The target is cyclic pyranopterin monophosphate synthase from Trichodesmium erythraeum.

Target sequence: MTRDFSKFEQNLTHLDSEGAVKMVDVSTKVQTIRQAEAAGQVRMLPETFEAIQRGNSPKGDVLGTAKLAGIMAAKQTAQLIPLCHPLPLQKIDIELIPDPHLPGYQIRAMVKTKAETGVEMEALTAVSVAALTLYDMAKALEKSISIELIRLLSKSGGKSGDYMVK

Starting minibinder sequence: GEEQIREAQRFFDQLMEVFKGYKDNEEFELAISVLKSFKKATDSPEAQRIYQEAIDGLRELQQ

The predicted pose of the binder on its target:
Amino acid sequence: MTRDFSKFEQNLTHLDSEGAVKMVDVSTKVQTIRQAEAAGQVRMLPETFEAIQRGNSPKGDVLGTAKLAGIMAAKQTAQLIPLCHPLPLQKIDIELIPDPHLPGYQIRAMVKTKAETGVEMEALTAVSVAALTLYDMAKALEKSISIELIRLLSKSGGKSGDYMVK
Amino acid sequence: GEEQIREAQRFFDQLMEVFKGYKDNEEFELAISVLKSFKKATDSPEAQRIYQEAIDGLRELQQ
Repeated sequence: MTRDFSKFEQNLTHLDSEGAVKMVDVSTKVQTIRQAEAAGQVRMLPETFEAIQRGNSPKGDVLGTAKLAGIMAAKQTAQLIPLCHPLPLQKIDIELIPDPHLPGYQIRAMVKTKAETGVEMEALTAVSVAALTLYDMAKALEKSISIELIRLLSKSGGKSGDYMVK
Repeated sequence: GEEQIREAQRFFDQLMEVFKGYKDNEEFELAISVLKSFKKATDSPEAQRIYQEAIDGLRELQQ
């Protein structure tokens, strides 16, 4: 596959490096690094929690599958939330943290991109779908599993300022 | 059984759809690890082959 950059570079790269940089400096179209963190929790009976902790699942890795589902959902947020635009996500970190006192799991998602808009919805969607997947894989053990407290913890990188839950 | 084959096929289709646009090595390794876990959990030879095809497909995309 041969790429011809000569016309592209002549018309865009050389002129854009001088003119476009100055024009973008006064524009709200400048992409910035955007980050958001979201959380939720999944409450269950102690027996259900202990079964998941032992790793005894007839359908494979429960926690790994929930984490994977959350990652997939973050990438598909624009397909799920009508007013969200597709974003090229740079980092999606999801943790399902055992909480013996709940008992159950605390779920955290951090999403990072370079874009003109934030990633709050991607982080919230990641947490939501990870929680749903954990429910789905554990529902044979317990129908009363509760998904709770899905919320934004923080966001940063927007020109309107940062947010952090108090 | 037939249900195991359908589950494997749906998972394969979803993974290929999602992963063709983004390349993060940690995400590929997680997906492959989960697929291996599902492959070990099923007794269906056809489901096992589908999970292996998904593993191989993700490794190709990872390149």

All structures and binding effects described here come from computation, not measurement.

## Mutant 1

With Gln14→Lys/Leu15→Tyr/Leu30→Ala in the binder, the modelled complex seems far more loosely bound than the reference (the best design so far, initially the starting sequence). Leu15 originally rests on target Met72, and Leu30 on target Gly64, Lys67 and Leu68. The mutant cannot be placed reliably, so disrupted hydrophobic packing is only an inference.

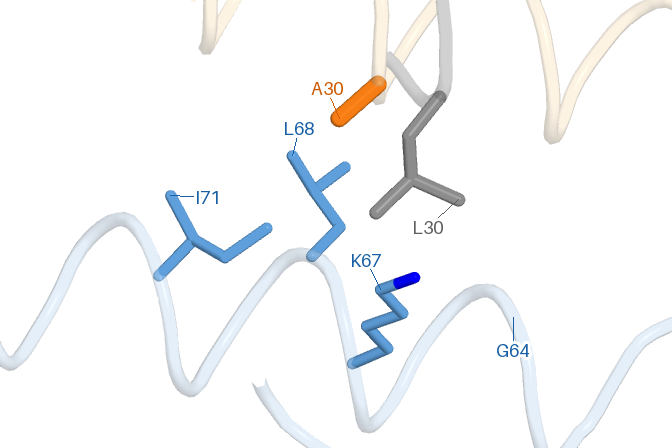
Leu30→Ala near target Gly64, Lys67, Leu68 and Ile71, with the old side chain gray, the new one orange and target residues blue. These views use one predicted model apiece and draw its polar contacts as dashes; the text counts only contacts that most of the models share.

## Mutant 2

With Glu7→Thr/Ser37→Asn/Ala41→Gln, the binder is predicted to bind about as tightly as the reference, which is kept. Position 37 trades a hydrogen bond to the target backbone at Asp61 for one at Gly60, plausibly an even exchange. Binder positions 7 and 41 make little contact before or after.

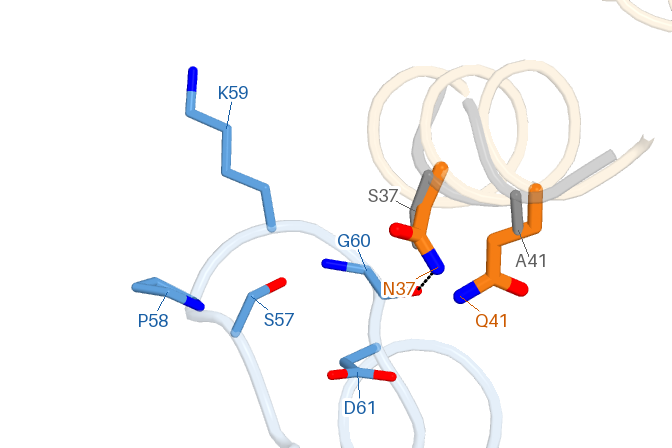
Ser37→Asn/Ala41→Gln beside target residues Ser57 to Asp61.

## Mutant 3

The Lys20→Ala/Phe38→His mutant is computed to bind more strongly and becomes the reference. Phe38, in the binder's second helix, lies against target Lys59 and Thr65, whereas His38 hydrogen-bonds to the Lys59 backbone and to Thr65. A polar ring may suit these partners better, although its effect is not separated from that of Ala20, which lies off the interface.

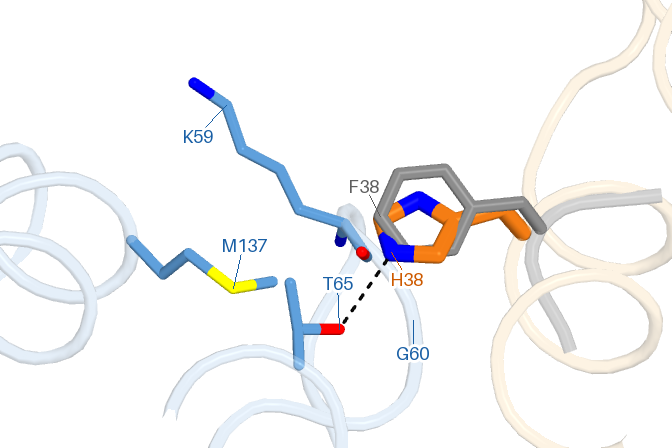
Phe38→His with target Lys59, Gly60, Thr65 and Met137.

## Mutant 4

Against the reference, Glu27→Asp/His38→Tyr/Ala41→Ile is predicted to leave binding essentially unchanged and is not adopted. Asp27 loses the salt bridge to target Lys75, and Tyr38 keeps the hydrogen bond to target Thr65 but not to Lys59. New contacts, from Ile41 to target Lys59 and from binder Asp24 to target Lys91, may compensate.

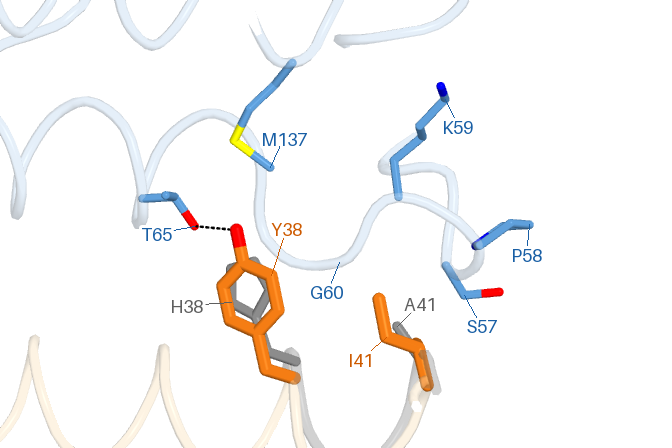
His38→Tyr/Ala41→Ile with target Ser57 to Gly60, Thr65 and Met137.

## Mutant 5

Here Leu30→Met/Ser37→Asn/His38→Asn is examined, and predicted binding is greatly diminished. Met30 keeps target Leu68 but exchanges Lys67 for Ile71. Both asparagines hydrogen-bond to target Asp61, and Asn38 retains target Thr65 while releasing Lys59. With so much contact preserved, the size of the loss is not readily explained.

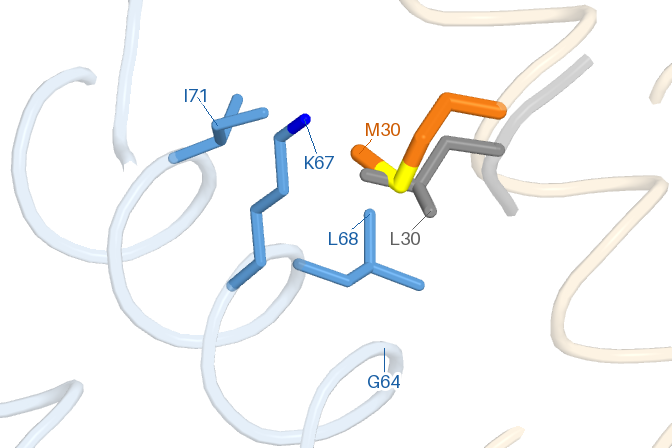
Leu30→Met with target Gly64, Lys67, Leu68 and Ile71.

## Mutant 6

Introduced into the reference, Phe11→Met/Leu30→Gln/Ala41→Met severely impairs modelled binding. Met11 only grazes target Leu68, and Gln30 leaves it while hydrogen-bonding to the target Gly64 backbone. Met41 reaches target Gly60, but binder Ser37 disengages from target Asp61. Uncovering the hydrophobic Leu68 side chain may cost more than the new contacts return.

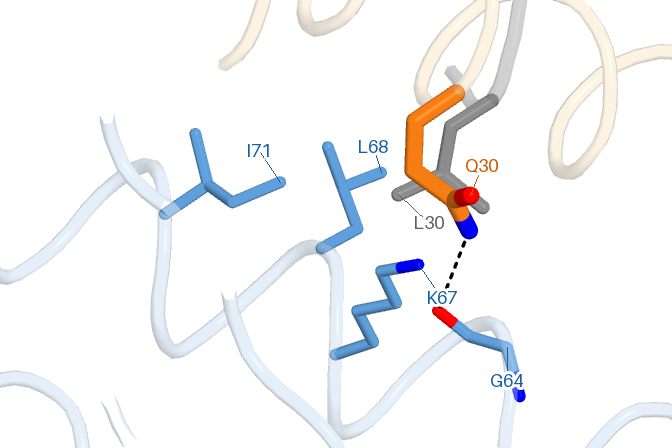
Leu30→Gln with target Gly64, Lys67, Leu68 and Ile71.

## Mutant 7

With Phe19→Asp/Tyr22→Gln/Ser37→Thr, the predicted complex seems more loosely bound. Asp19 gives up the aromatic packing on target Leu68, and binder Leu15 parts from target Met72. Gln22 meets target Lys75 through a backbone hydrogen bond, while Thr37 touches target Asp61 without the former hydrogen bond. New salt bridges elsewhere apparently cannot offset these losses.

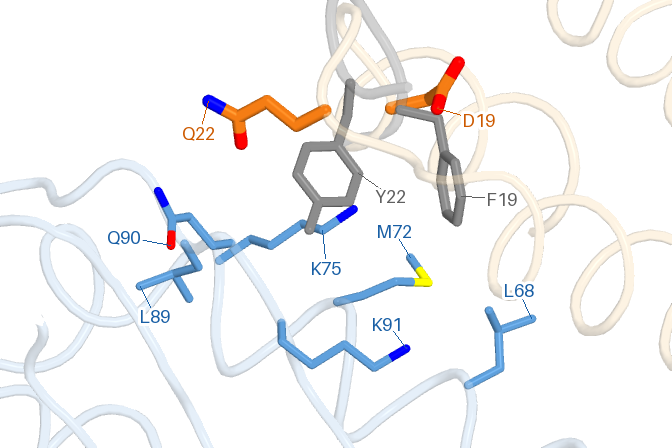
Phe19→Asp/Tyr22→Gln with target Leu68, Met72, Lys75 and Leu89 to Lys91.

## Mutant 8

With Glu17→Val/Tyr22→Glu/Glu27→Asp, the binder is expected to bind more tightly, and all three substitutions enter the reference. In the binder loop, Glu22 forms a salt bridge to target Lys75 where tyrosine had packed. Asp27 keeps target Ile71 and Lys75, binder Asp24 pairs with target Lys91, and Val17 makes no lasting contact. Better charge pairing with these lysines is a plausible cause, though no substitution is isolated.

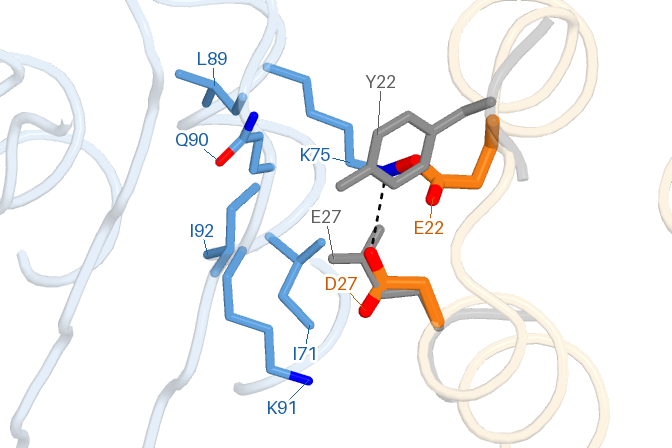
Tyr22→Glu/Glu27→Asp with target Ile71, Lys75 and Leu89 to Ile92.

## Mutant 9

The Phe12→His/His38→Phe mutant is computed to bind less strongly than the reference. Phe38 touches target Thr65 but cannot hydrogen-bond to it, and binder Asp27 loses its salt bridge to target Lys75. Binder position 12 stays off the interface, although an indirect effect through the fold is possible.

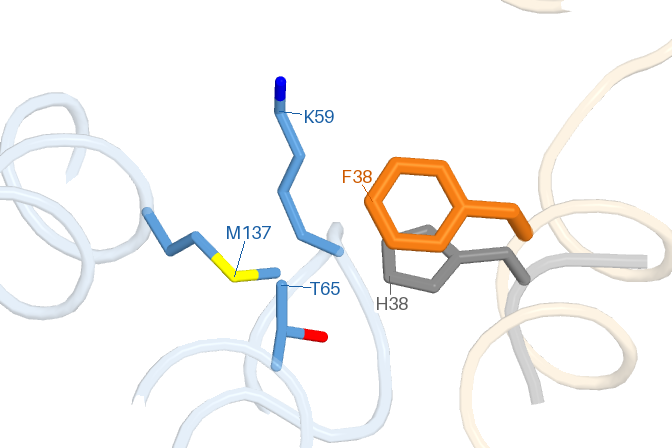
His38→Phe with target Lys59, Thr65 and Met137.

## Mutant 10

Arg10→Lys/Ser44→Asn is predicted to leave binding about the same, and the reference stands. Neither binder position engages the target before or after, consistent with tolerance of these conservative changes.

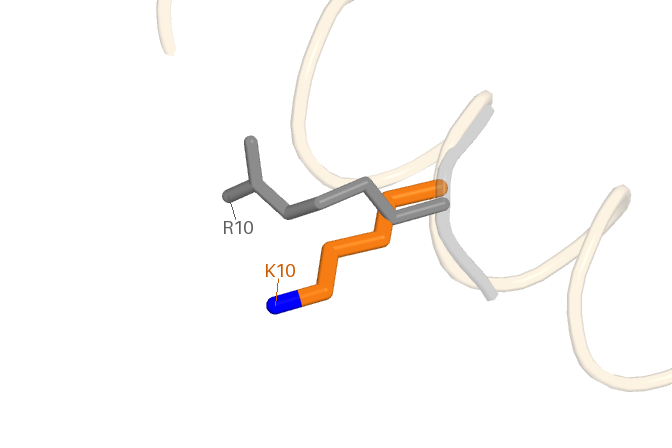
Arg10→Lys, with no target residue near enough to show.

## Mutant 11

Here Gln9→Lys/His38→Phe is examined; computed binding is essentially unaffected, and the reference is kept. Binder position 9 remains out of contact. Phe38 again loses the hydrogen bond to target Thr65, but now packs against target Met137 as well, which may compensate. The loss in mutant 9 therefore cannot be assigned simply to Phe38.

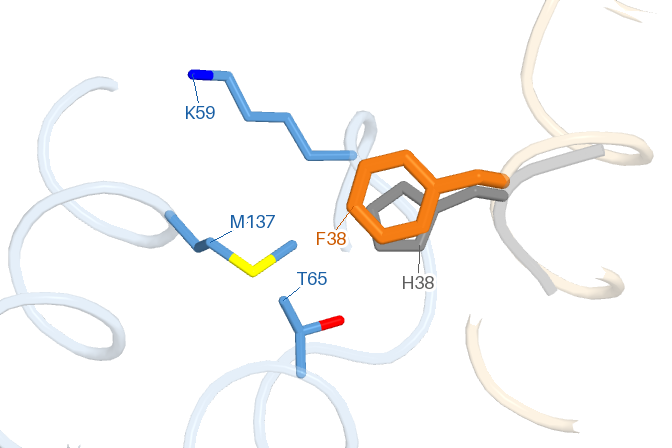
His38→Phe beside target Lys59, Thr65 and Met137.

## Mutant 12

Placed in the reference, Thr42→Ser/Ser44→Asn does not appreciably alter predicted binding and is not retained. Both positions lie in a binder loop, where neither the old nor the new side chains hold on to the target.

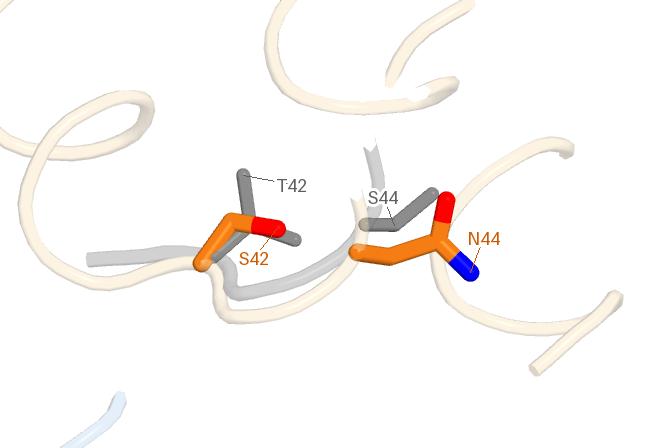
Thr42→Ser/Ser44→Asn, with no target residue within drawing range.

## Mutant 13

With Leu30→Asp/Ser37→Lys, the modelled complex seems much more loosely bound. Asp30 forms a salt bridge to target Lys67, and Lys37 to target Asp61. However, the leucine's packing on target Leu68 and the serine's hydrogen bond to the target backbone disappear. Charge pairing probably does not repay the cost of putting a carboxylate in a hydrophobic site.

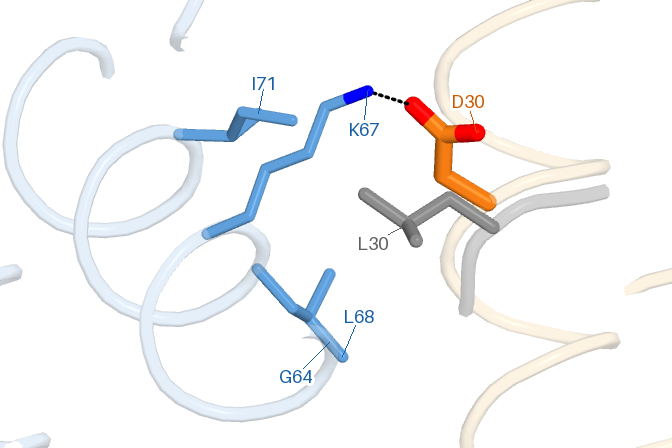
Leu30→Asp with target Gly64, Lys67, Leu68 and Ile71.

## Mutant 14

With Phe11→Val/Glu26→His/Ser37→Thr, the binder is predicted to bind far less tightly. The shorter Val11 no longer reaches target Leu68, and His26 loses the salt bridge to target Lys91. Hydrogen bonds from binder positions 37 and 38 to target Asp61 and Thr65 also vanish, so the penalty may be spread across the interface.

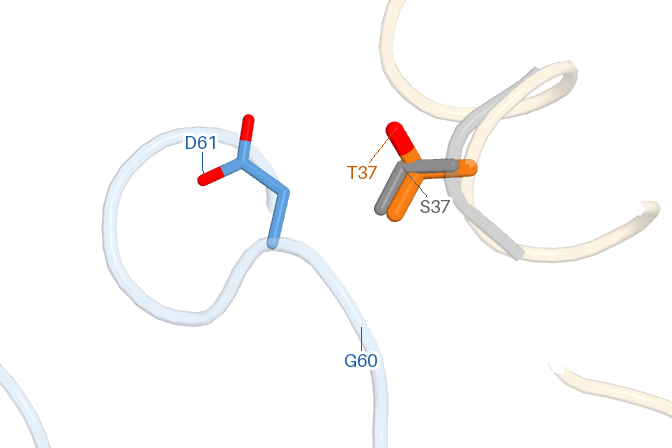
Ser37→Thr with target Gly60 and Asp61.

## Mutant 15

The Glu22→Trp/Glu26→Trp/Ala31→Trp mutant is computed to bind far less strongly. In the reference, the glutamates pair with target Lys75 and Lys91, and the small Ala31 sits against target Leu68. No dependable binding mode emerges for the mutant, so lost charge pairing and crowding remain conjectures.

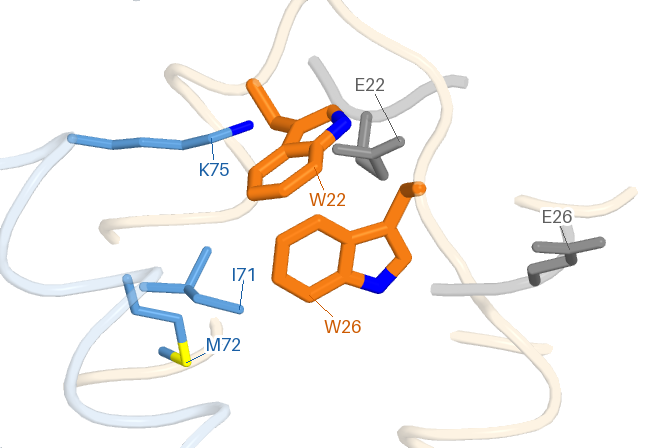
Glu22→Trp/Glu26→Trp near target Ile71, Met72 and Lys75, with the old binder superimposed on the new pose.

## Mutant 16

Against the reference, Glu7→Asp/Phe19→Trp/Leu30→Tyr is predicted to give a much poorer binder. Both new rings keep target Leu68, with Trp19 extending to target Met72 and Lys75 and Tyr30 to target Gly64 and Ile71. Asp7 is out of contact, and binder Asp24 and Ser37 lose target Lys91 and Asp61, respectively. The added bulk may displace these flanking polar contacts.

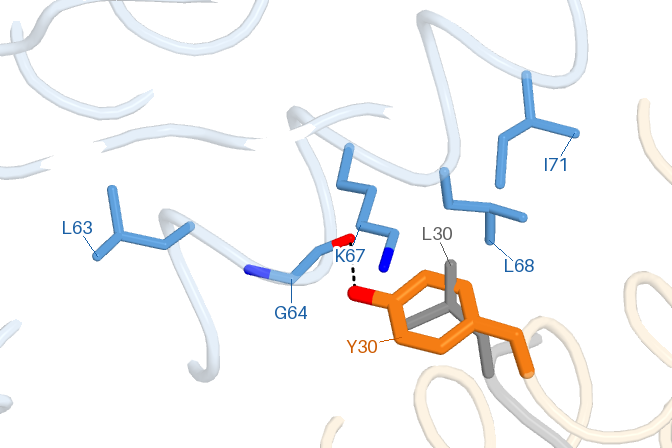
Leu30→Tyr with target Leu63, Gly64, Lys67, Leu68 and Ile71.

## Mutant 17

Here Gln14→Trp/Val18→Met is examined; expected binding is about the same, and the reference is unchanged. Whereas Gln14 only brushes target Met72, Trp14 covers target Leu68, Ala69 and Met72. However, binder Phe11 and Leu15 lose their packing on that surface, and Met18 gives up target Lys75 and Gln76. Packing thus appears merely redistributed.

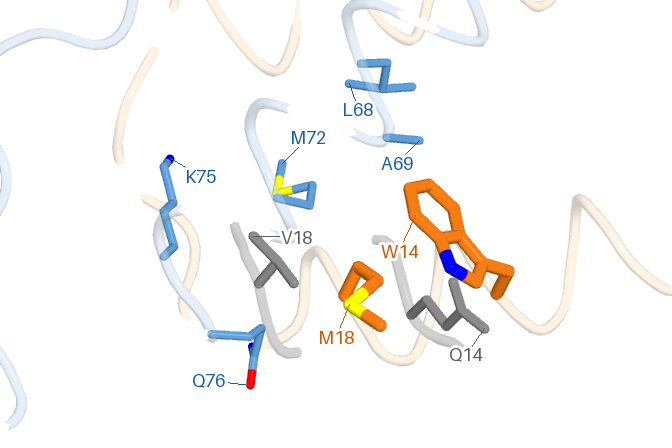
Gln14→Trp/Val18→Met with target Leu68, Ala69, Met72, Lys75 and Gln76.

## Mutant 18

Swapped into the reference, Glu22→Thr/Asn25→Asp/Asp27→Glu boosts predicted binding and is carried forward. Thr22 replaces the salt bridge to target Lys75 with a hydrogen bond, Glu27 keeps target Ile71 and Lys75, and binder position 25 stays out of contact. These contacts do not explain the gain, although the longer glutamate may reach Lys75 more comfortably alongside threonine.

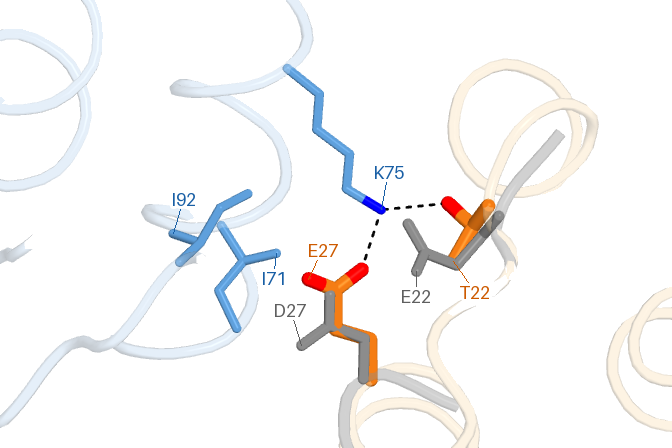
Glu22→Thr/Asp27→Glu with target Ile71, Lys75 and Ile92.

## Mutant 19

With Phe19→Met/Leu30→Thr/His38→Glu, the computed complex seems more loosely bound. Met19 shifts from target Leu68 to Lys75, while Thr30 preserves packing on target Lys67 and Leu68. Glu38 loses the histidine's hydrogen bonds to target Lys59 and Thr65, and binder Ser37 loses its bond to target Asp61. A weaker hold around this target loop may contribute.

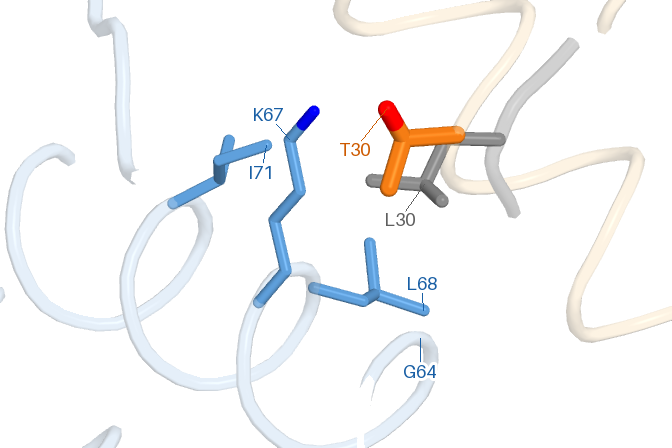
Leu30→Thr with target Gly64, Lys67, Leu68 and Ile71.

## Final design and target preferences

The best design is mutant 18, predicted to bind far better than the start. It carries Glu17→Val/Lys20→Ala/Tyr22→Thr/Asn25→Asp/Phe38→His, with Glu27 restored.

Final sequence: GEEQIREAQRFFDQLMVVFAGTKDDEEFELAISVLKSHKKATDSPEAQRIYQEAIDGLRELQQ

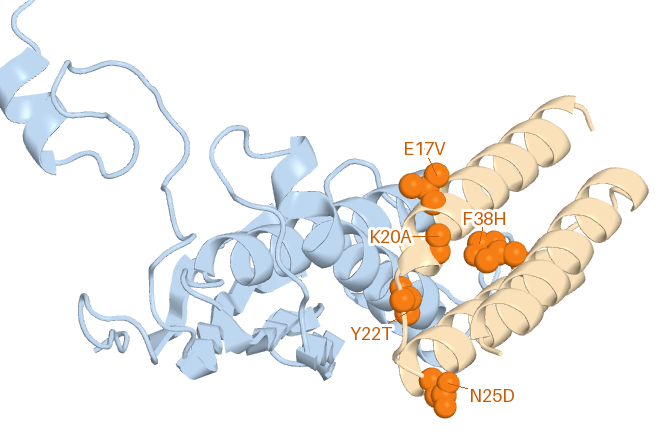
The final complex, with the target pale blue, the binder pale orange and side chains differing from the start as orange spheres.

The predictions favor a closely fitted hydrophobic center: binder Phe11, Phe19, Leu30, Ala31 and Val34 around target Leu68, with Leu15 and Val18 on target Met72. Every mutant replacing Leu30 fares worse, although each also carries other substitutions.

At the edges they favor polar partners. On one side, binder Glu26 and Glu27 supply acids for target Lys91 and Lys75, supported by a hydrogen-bonding or acidic residue at position 22. On the other, binder Ser37 and His38 hydrogen-bond to the target backbone at Asp61 and Lys59, with His38 also engaging target Thr65; other aromatic rings at position 38 are sometimes tolerated. The predictions disfavor shrinking or charging the central hydrophobic residues, crowding them with larger rings, or trading their packing for additional polar contacts.